Researcher: The target is ribonuclease E inhibitor RraB from Nocardioides mangrovicus.

Target sequence: MRVLRHTGTRHTGEIDMRLMKQRSQTRDVHPADAIQLEAMANRGEQDTRVRWVHHLYFADEATARQATEQIEAAGWAEEWLSAQPEPYPGWMMRASRDVVVTAAEVVEARAFFEGVAQRHGGTYGGWDVRRVPKHALV

Starting minibinder: DVEREFERLLPRLDGEDRERFRRRGEAYRAIYRRPGAANPRRKIDEHLRFLVIQIRFHLVEEALAQ

The predicted pose of the binder on its target:
Amino acid sequence: MRVLRHTGTRHTGEIDMRLMKQRSQTRDVHPADAIQLEAMANRGEQDTRVRWVHHLYFADEATARQATEQIEAAGWAEEWLSAQPEPYPGWMMRASRDVVVTAAEVVEARAFFEGVAQRHGGTYGGWDVRRVPKHALV
Amino acid sequence: DVEREFERLLPRLDGEDRERFRRRGEAYRAIYRRPGAANPRRKIDEHLRFLVIQIRFHLVEEALAQ
Repeated sequence: MRVLRHTGTRHTGEIDMRLMKQRSQTRDVHPADAIQLEAMANRGEQDTRVRWVHHLYFADEATARQATEQIEAAGWAEEWLSAQPEPYPGWMMRASRDVVVTAAEVVEARAFFEGVAQRHGGTYGGWDVRRVPKHALV
Repeated sequence: DVEREFERLLPRLDGEDRERFRRRGEAYRAIYRRPGAANPRRKIDEHLRFLVIQIRFHLVEEALAQ
């Protein structure tokens, strides 16, 4: 029988579950997303509704349009869909939502967009934030 | 050379957009230039290519907003 080391306080059970959930969320965050989230916090944008944009890349127009249908069905708006500029072959799609961006949402969105990209032979290119146009704040 | 193209395009952005893209480029370099990382140049170039494409579309979008 191994003796458990005491880690501090008598309410350790609840604290341990909170720490495990917090570490799991942090552990799931892609390193590039973690850096972007930190930069947003440093700019004071962590509690601000922003236009959250995601970029995906596909081999051709037909594939990009099929992926766009799936993305729109999930509640994302198409902001841009066109051929990439020379010398880059293929198509780029940009999707958006107006939201407050959190770490949990970034983990969920990355999983979703990487899944869409994998399904259609494309690649997820990451995200950025933009100011919400004044008319859309209603 | 995609890294050179990225560095050439950054100054064409506004200060706020320039800083956002610069930090994303920094992040990918930091992630993949750690000692022992496999194929760091290829990984960095892939992500910098995405940034170059995104910047080029951003610049077109700004021009159209005139």

Modeller: Every structure and outcome here is a computed prediction, not a laboratory measurement.

Researcher: Does Gln54Asn in the binder reduce its predicted hold on the target?

Modeller: Yes, the predicted hold drops sharply. Gln54, in helix 3, rests against the target's His55 and hydrogen-bonds to its Tyr57. With asparagine, the binder cannot be placed reliably. The same amide on a shorter side chain may fall short of those partners.

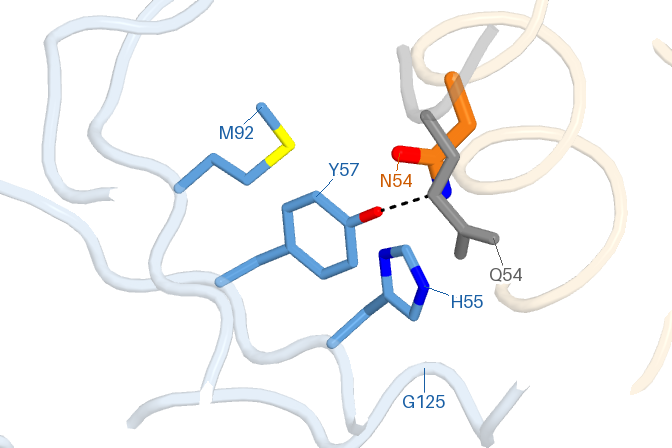
Gln54Asn near target His55 and Tyr57, with the old side chain gray, the new one orange and target residues blue. Each close-up shows one of several predicted models, with close polar atoms joined by dashes; the description keeps to bonds found in a majority of the models.

Researcher: Good or bad for binding: Glu61Arg?

Modeller: Very bad, by prediction. Glu61, in helix 3, lies against target Trp80 and forms salt bridges with target Arg94 and Arg130. The variant has no dependable binding arrangement, probably because reversing the charge turns attraction into repulsion.

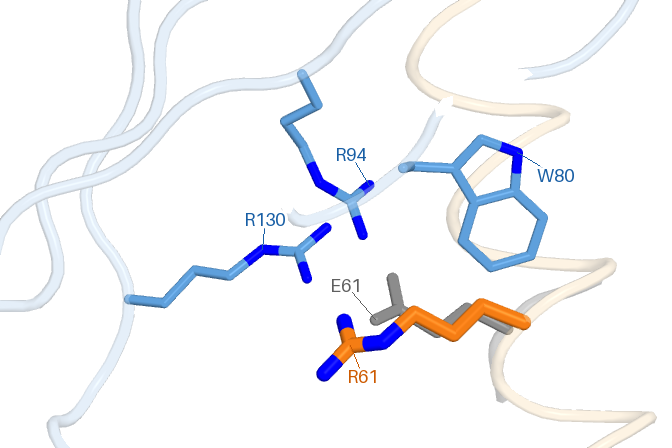
Glu61Arg laid onto the earlier design's pose, beside target Trp80, Arg94 and Arg130.

Researcher: Would the Phe57Ile variant be preferred over the starting design?

Modeller: Yes, it is predicted to bind better and becomes the best design so far. In helix 3, isoleucine keeps phenylalanine's contacts with target Trp80, Pro85 and Met92 but gives up Gln84. Binder Tyr28 also eases off target Ala32. A smaller, branched side chain may fit this hydrophobic patch more comfortably, though the contacts alone don't explain the gain.

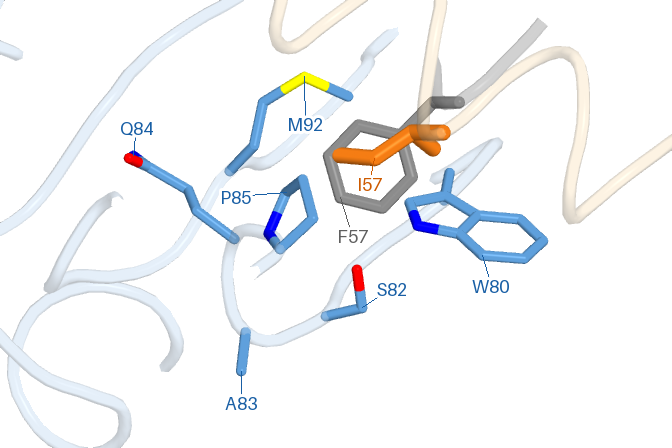
Phe57Ile among target Trp80, Gln84, Pro85 and Met92.

Researcher: Do Tyr28Phe and Ile57Phe together loosen the modelled hold?

Modeller: Yes, the modelled hold weakens. Either ring at position 28, in helix 2, only grazes target Ala32, while Phe57 regains target Gln84. Undoing the previous improvement is a plausible cause, but this pair doesn't separate the effects.

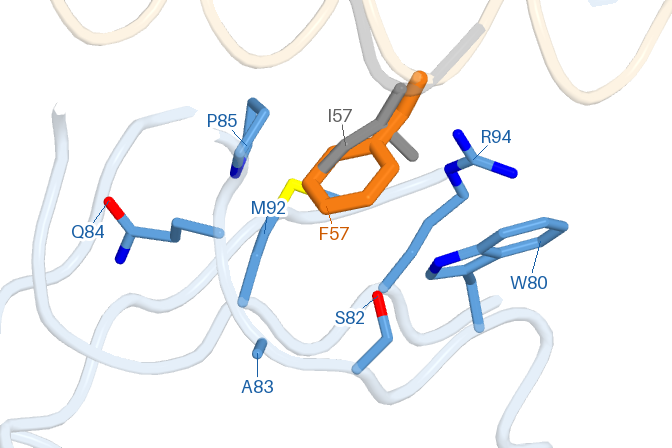
Ile57Phe beside target Trp80, Gln84, Pro85 and Met92.

Researcher: Is Arg49Asn good or bad for binding?

Modeller: It is predicted to be very bad. Arg49, in helix 3, lies against target Tyr88. Asparagine keeps that contact and adds a hydrogen bond, so the contacts don't account for the loss. Perhaps a long, positively charged side chain suits the aromatic ring better.

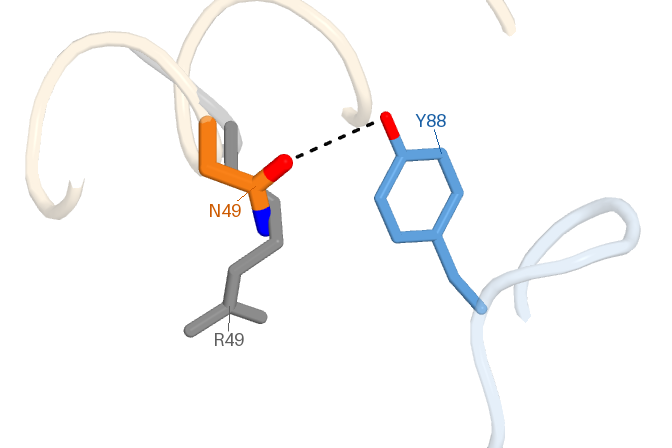
Arg49Asn next to target Tyr88.

Researcher: Would Phe50Pro with Gln54Glu be preferred over the best design so far?

Modeller: No, predicted binding is far worse, and no convincing placement emerges. Phe50 had nestled against target Tyr57, Thr123 and Gly125, with its backbone hydrogen-bonded to that tyrosine. Proline removes the aromatic ring and may distort helix 3, while glutamate brings a charge beside target His55. Either could contribute.

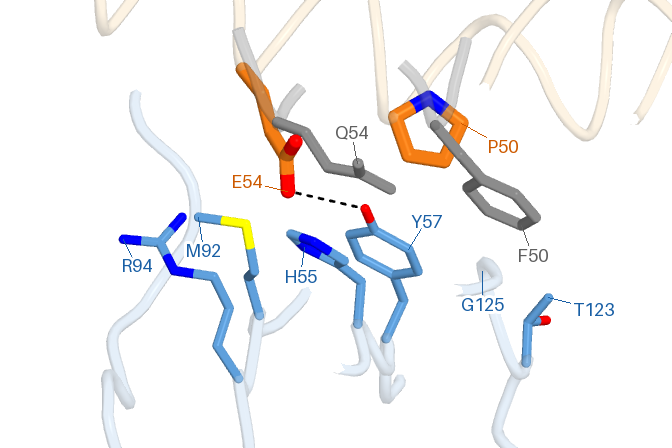
Phe50Pro and Gln54Glu near target His55, Tyr57, Thr123 and Gly125.

Researcher: Does Glu16Gln reduce the predicted hold?

Modeller: No, the predicted hold is about the same, and Glu16 stays. Its salt bridge from helix 2 to target Arg131 fades to a glancing contact with glutamine, suggesting that this charge pair contributes little.

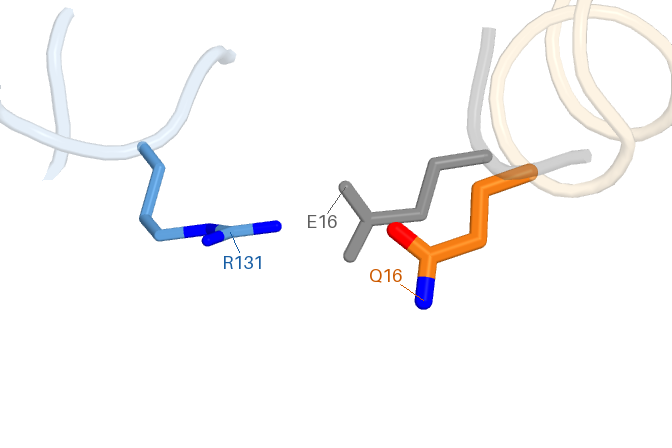
Glu16Gln beside target Arg131.

Researcher: Good or bad for binding: Ile31Trp?

Modeller: Bad, in the prediction. Ile31, in helix 2, sits against target Pro31 and Ala32. Tryptophan keeps the proline contact but trades the alanine for target Ile35. Its bulky, rigid rings may fit this spot poorly.

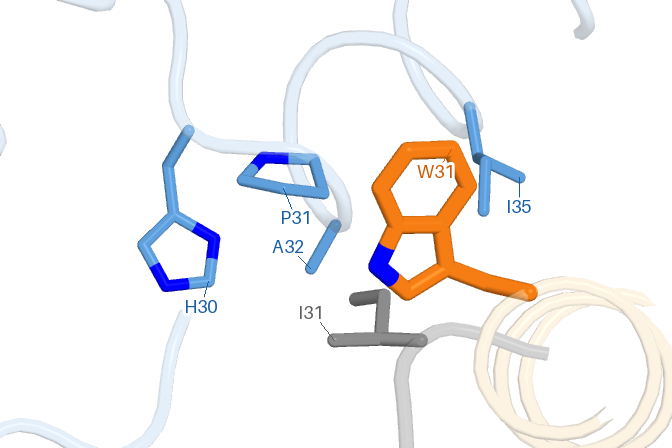
Ile31Trp near target His30, Pro31, Ala32 and Ile35.

Researcher: Would a variant with Gly15Pro and Arg23Leu be preferred?

Modeller: Yes, it is expected to bind better, and both helix 2 changes join Ile57 in the best design so far. Arg23 sat near the like charge of target Arg43, whereas leucine settles against target Ile35 and Ala39. Binder Gln54 and His58 gain hydrogen bonds to the target's Gly125 backbone and Arg130, respectively. Trading repulsion for hydrophobic contact may help. Position 15 makes no lasting target contact either way, but proline could stiffen the backbone, so neither change gets sole credit.

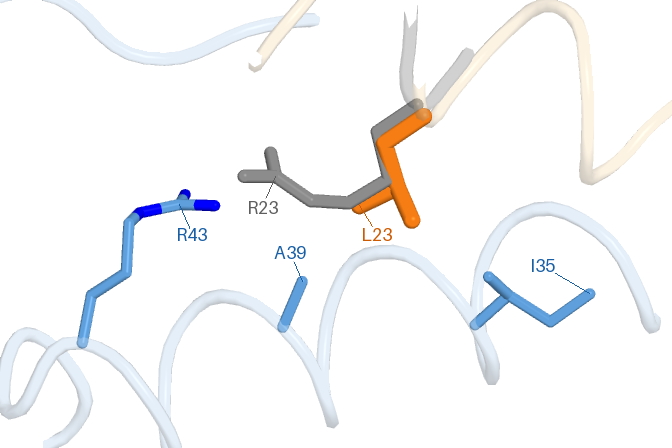
Arg23Leu beside target Ile35, Ala39 and Arg43.

Researcher: Do Ile53His and Gln54Phe together weaken the computed hold?

Modeller: Yes, the computed hold is far weaker. Position 53 leaves target Tyr57, Gln84 and Tyr88 for His55 and Met92. Phe54 touches target His55 and Gly126 through Asp128 but cannot make glutamine's hydrogen bonds. The binder shifts and loses salt bridges to target Glu45 and Arg131. Lost packing and lost polar anchoring could both matter.

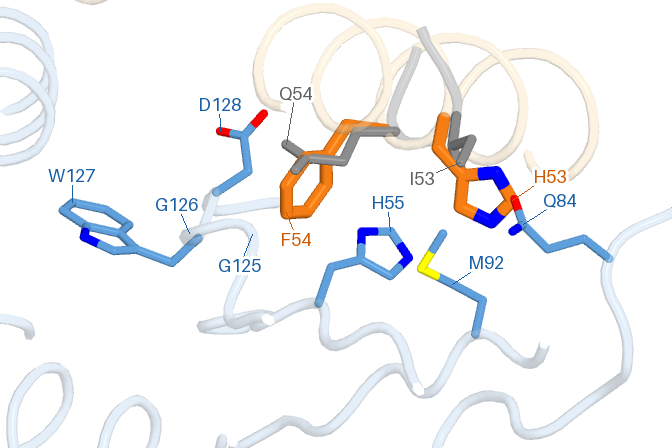
Ile53His and Gln54Phe near target His55, Met92 and Trp127, with the old binder laid onto the new pose.

Researcher: Is Tyr28Phe alone good or bad for binding?

Modeller: Bad, as modelled. In the best design so far, Tyr28 rests on target Ala32. Phenylalanine makes no persistent contact, and binder Leu23 loses target Ile35 and Ala39. The hydroxyl may help position helix 2.

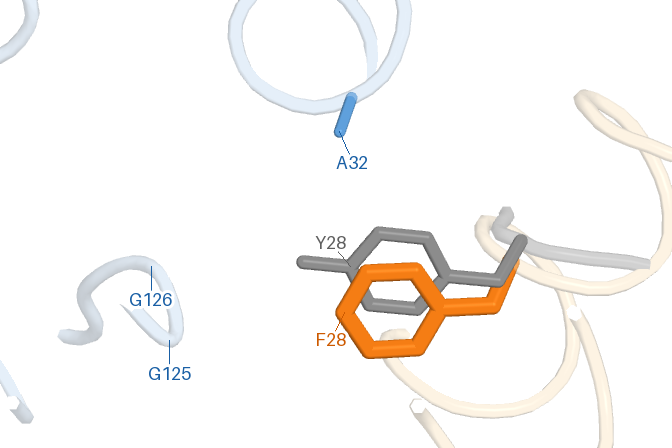
Tyr28Phe near target Ala32, Gly125 and Gly126.

Researcher: Would Gln54His be preferred for engaging the target?

Modeller: No, the best design so far is predicted to bind better. Histidine touches target His55, Met92 and Arg94 but loses glutamine's hydrogen bonds to target His55, Tyr57 and the Gly125 backbone. Its ring probably cannot place polar atoms where the amide does.

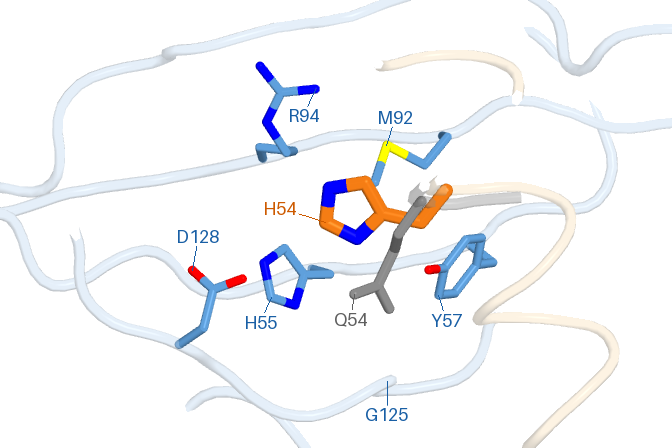
Gln54His among target His55, Tyr57, Met92, Arg94 and Gly125.

Researcher: Does Gln54Glu by itself reduce the predicted hold?

Modeller: Yes, the predicted hold is reduced. Glutamate still hydrogen-bonds to target His55 and Tyr57, but no longer to the Gly125 backbone. It has glutamine's reach, so the likely cost is the missing hydrogen-bond donor or the added charge.

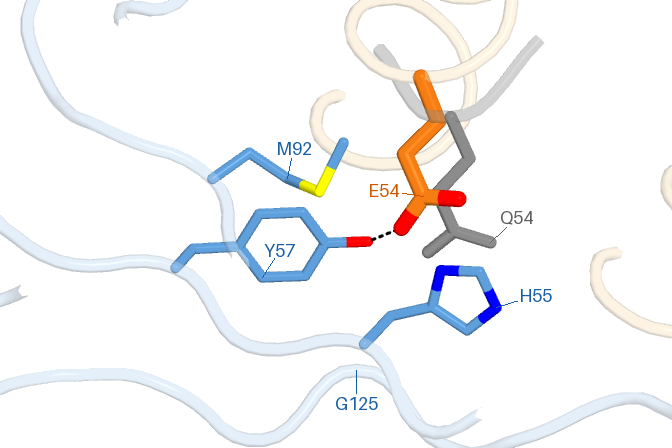
Gln54Glu beside target His55, Tyr57 and Gly125.

Researcher: Good or bad for binding: Leu64Phe?

Modeller: Neither, by prediction, so Leu64 stays. This helix 3 leucine only brushes target Trp80, and phenylalanine finds no regular partner. The position seems peripheral.

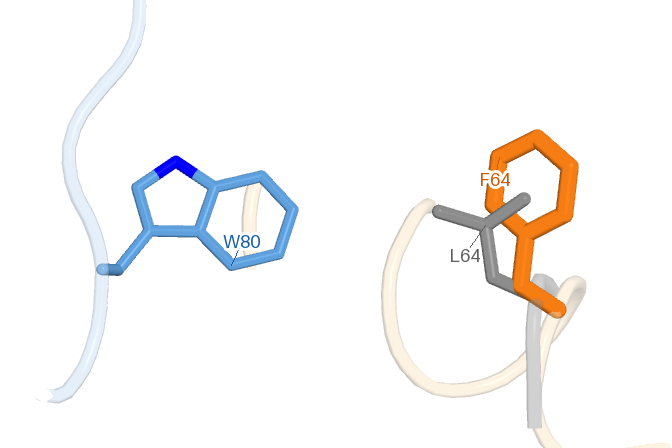
Leu64Phe near target Trp80.

Researcher: Would Arg24Leu be preferred over the best design so far?

Modeller: Yes, it is predicted to bind better and is carried forward. Arg24, in helix 2, touched target Gln36, hydrogen-bonded to the target backbone at Gly125 and Trp127, and formed a salt bridge with target Asp128. Leucine instead tucks against target Ala32 and Ile35. Binder Glu16 and Arg20 lose salt bridges, while hydrogen bonds appear from binder Arg20 to target Gln36 and binder Glu46 to target Thr123. Hydrophobic contact may be worth more here than polar links, which must compete with water.

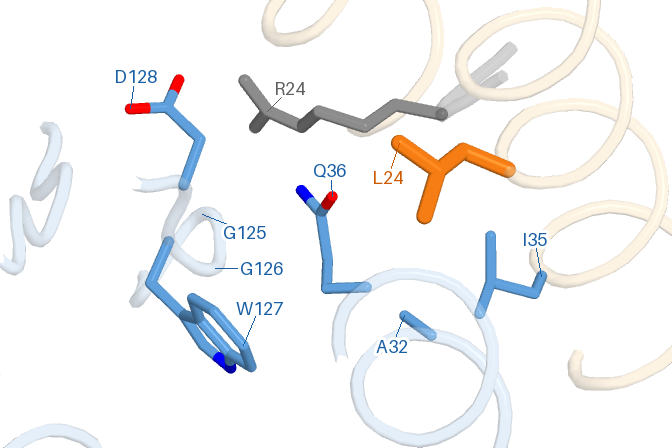
Arg24Leu among target Ala32, Ile35, Gln36, Trp127 and Asp128.

Researcher: Does Leu24Lys loosen the modelled hold?

Modeller: Yes, the modelled hold loosens. Lysine leaves target Ala32 and Ile35 and restores arginine's links to target Asp128 and the Trp127 backbone. Both positive side chains trail leucine, which suggests that the hydrophobic patch is the better partner.

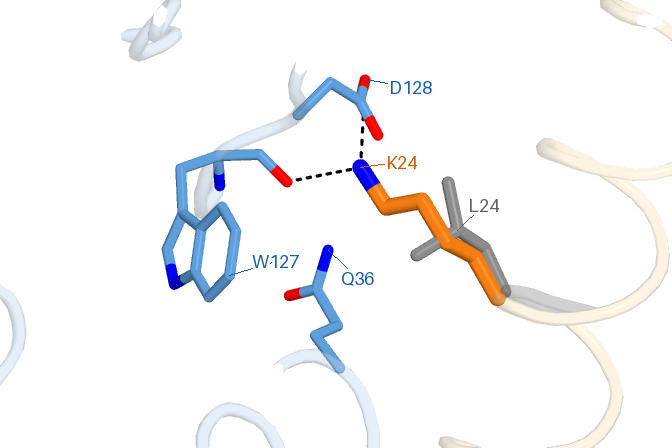
Leu24Lys near target Gln36, Trp127 and Asp128, with the old binder laid onto the new pose.

Researcher: Is Ile31Met good or bad for binding?

Modeller: Neither, as computed, so Ile31 stays. Methionine keeps the contact with target Pro31 and adds target His30. Its flexible chain may be easier to accommodate than tryptophan's rings.

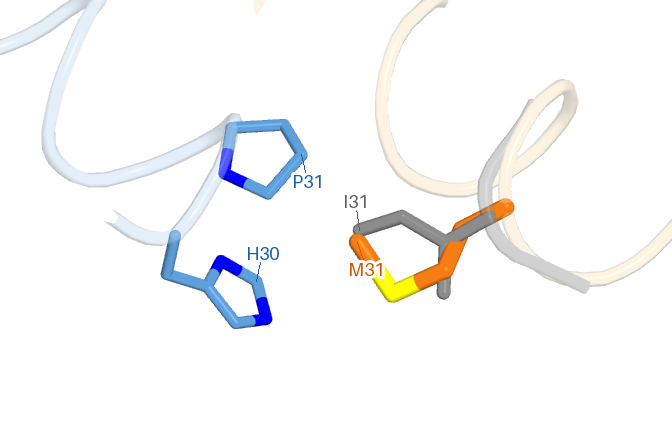
Ile31Met beside target His30 and Pro31.

Researcher: Would the Arg56Ala variant be preferred?

Modeller: No, the best design so far is predicted to bind far better. Arg56, in helix 3, hydrogen-bonds to the backbone of target Glu86. Alanine's side chain cannot, and the binder's placement becomes uncertain, suggesting that arginine anchors it to this loop.

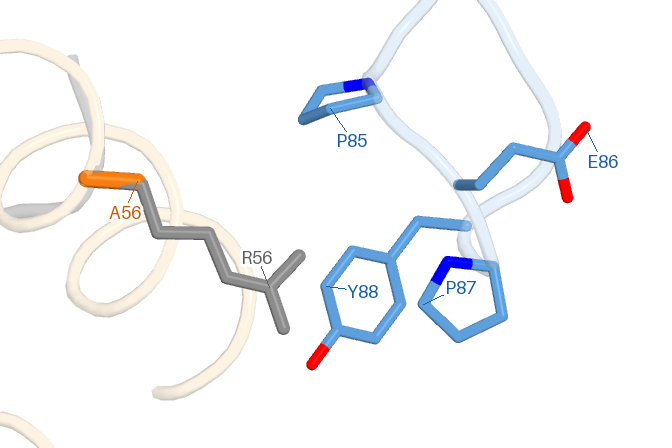
Arg56Ala laid onto the earlier design's pose, near target Pro85, Glu86, Pro87 and Tyr88.

Researcher: Which design is best overall?

Modeller: The one carrying Gly15Pro, Arg23Leu, Arg24Leu and Phe57Ile. It is predicted to bind far better than the start, with a confidently modelled interface.

Final sequence: DVEREFERLLPRLDPEDRERFRLLGEAYRAIYRRPGAANPRRKIDEHLRFLVIQIRIHLVEEALAQ

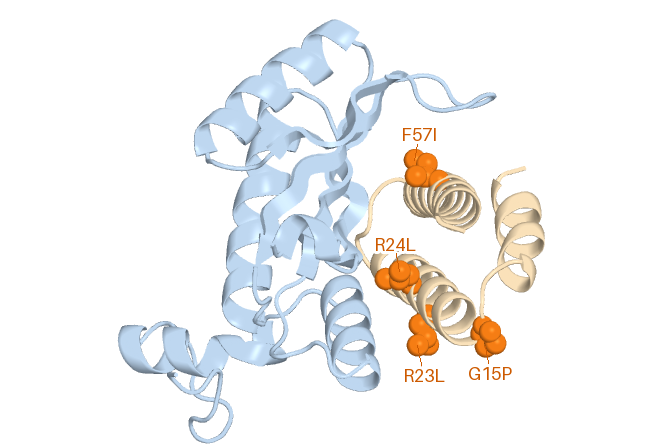
The whole final complex, with the target pale blue, the binder pale orange and side chains that differ from the start as orange spheres.

Researcher: What does this target want from a binder?

Modeller: Along binder helix 3, the predictions favor glutamine at 54, whose length and neutral amide appear to suit target His55, Tyr57 and Gly125. They also favor arginine at 49 against target Tyr88, arginine at 56 reaching the target's Glu86 backbone, and glutamate at 61 facing target Arg94 and Arg130. Between these, binder Phe50, Ile53 and Ile57 supply hydrophobic packing around target Tyr57 and Met92.

On helix 2, they favor leucine at 24 against target Ala32 and Ile35, tyrosine at 28, and isoleucine or methionine at 31. Binder Leu23 joins that patch, though its benefit is seen only together with Pro15.

The predictions argue against shortening, charging or adding a ring to the side chain at 54, reversing the charge at 61, or swapping the arginines at 49 and 56 for short residues. They also disfavor a positive charge at 24, phenylalanine at 28 or 57, and tryptophan at 31.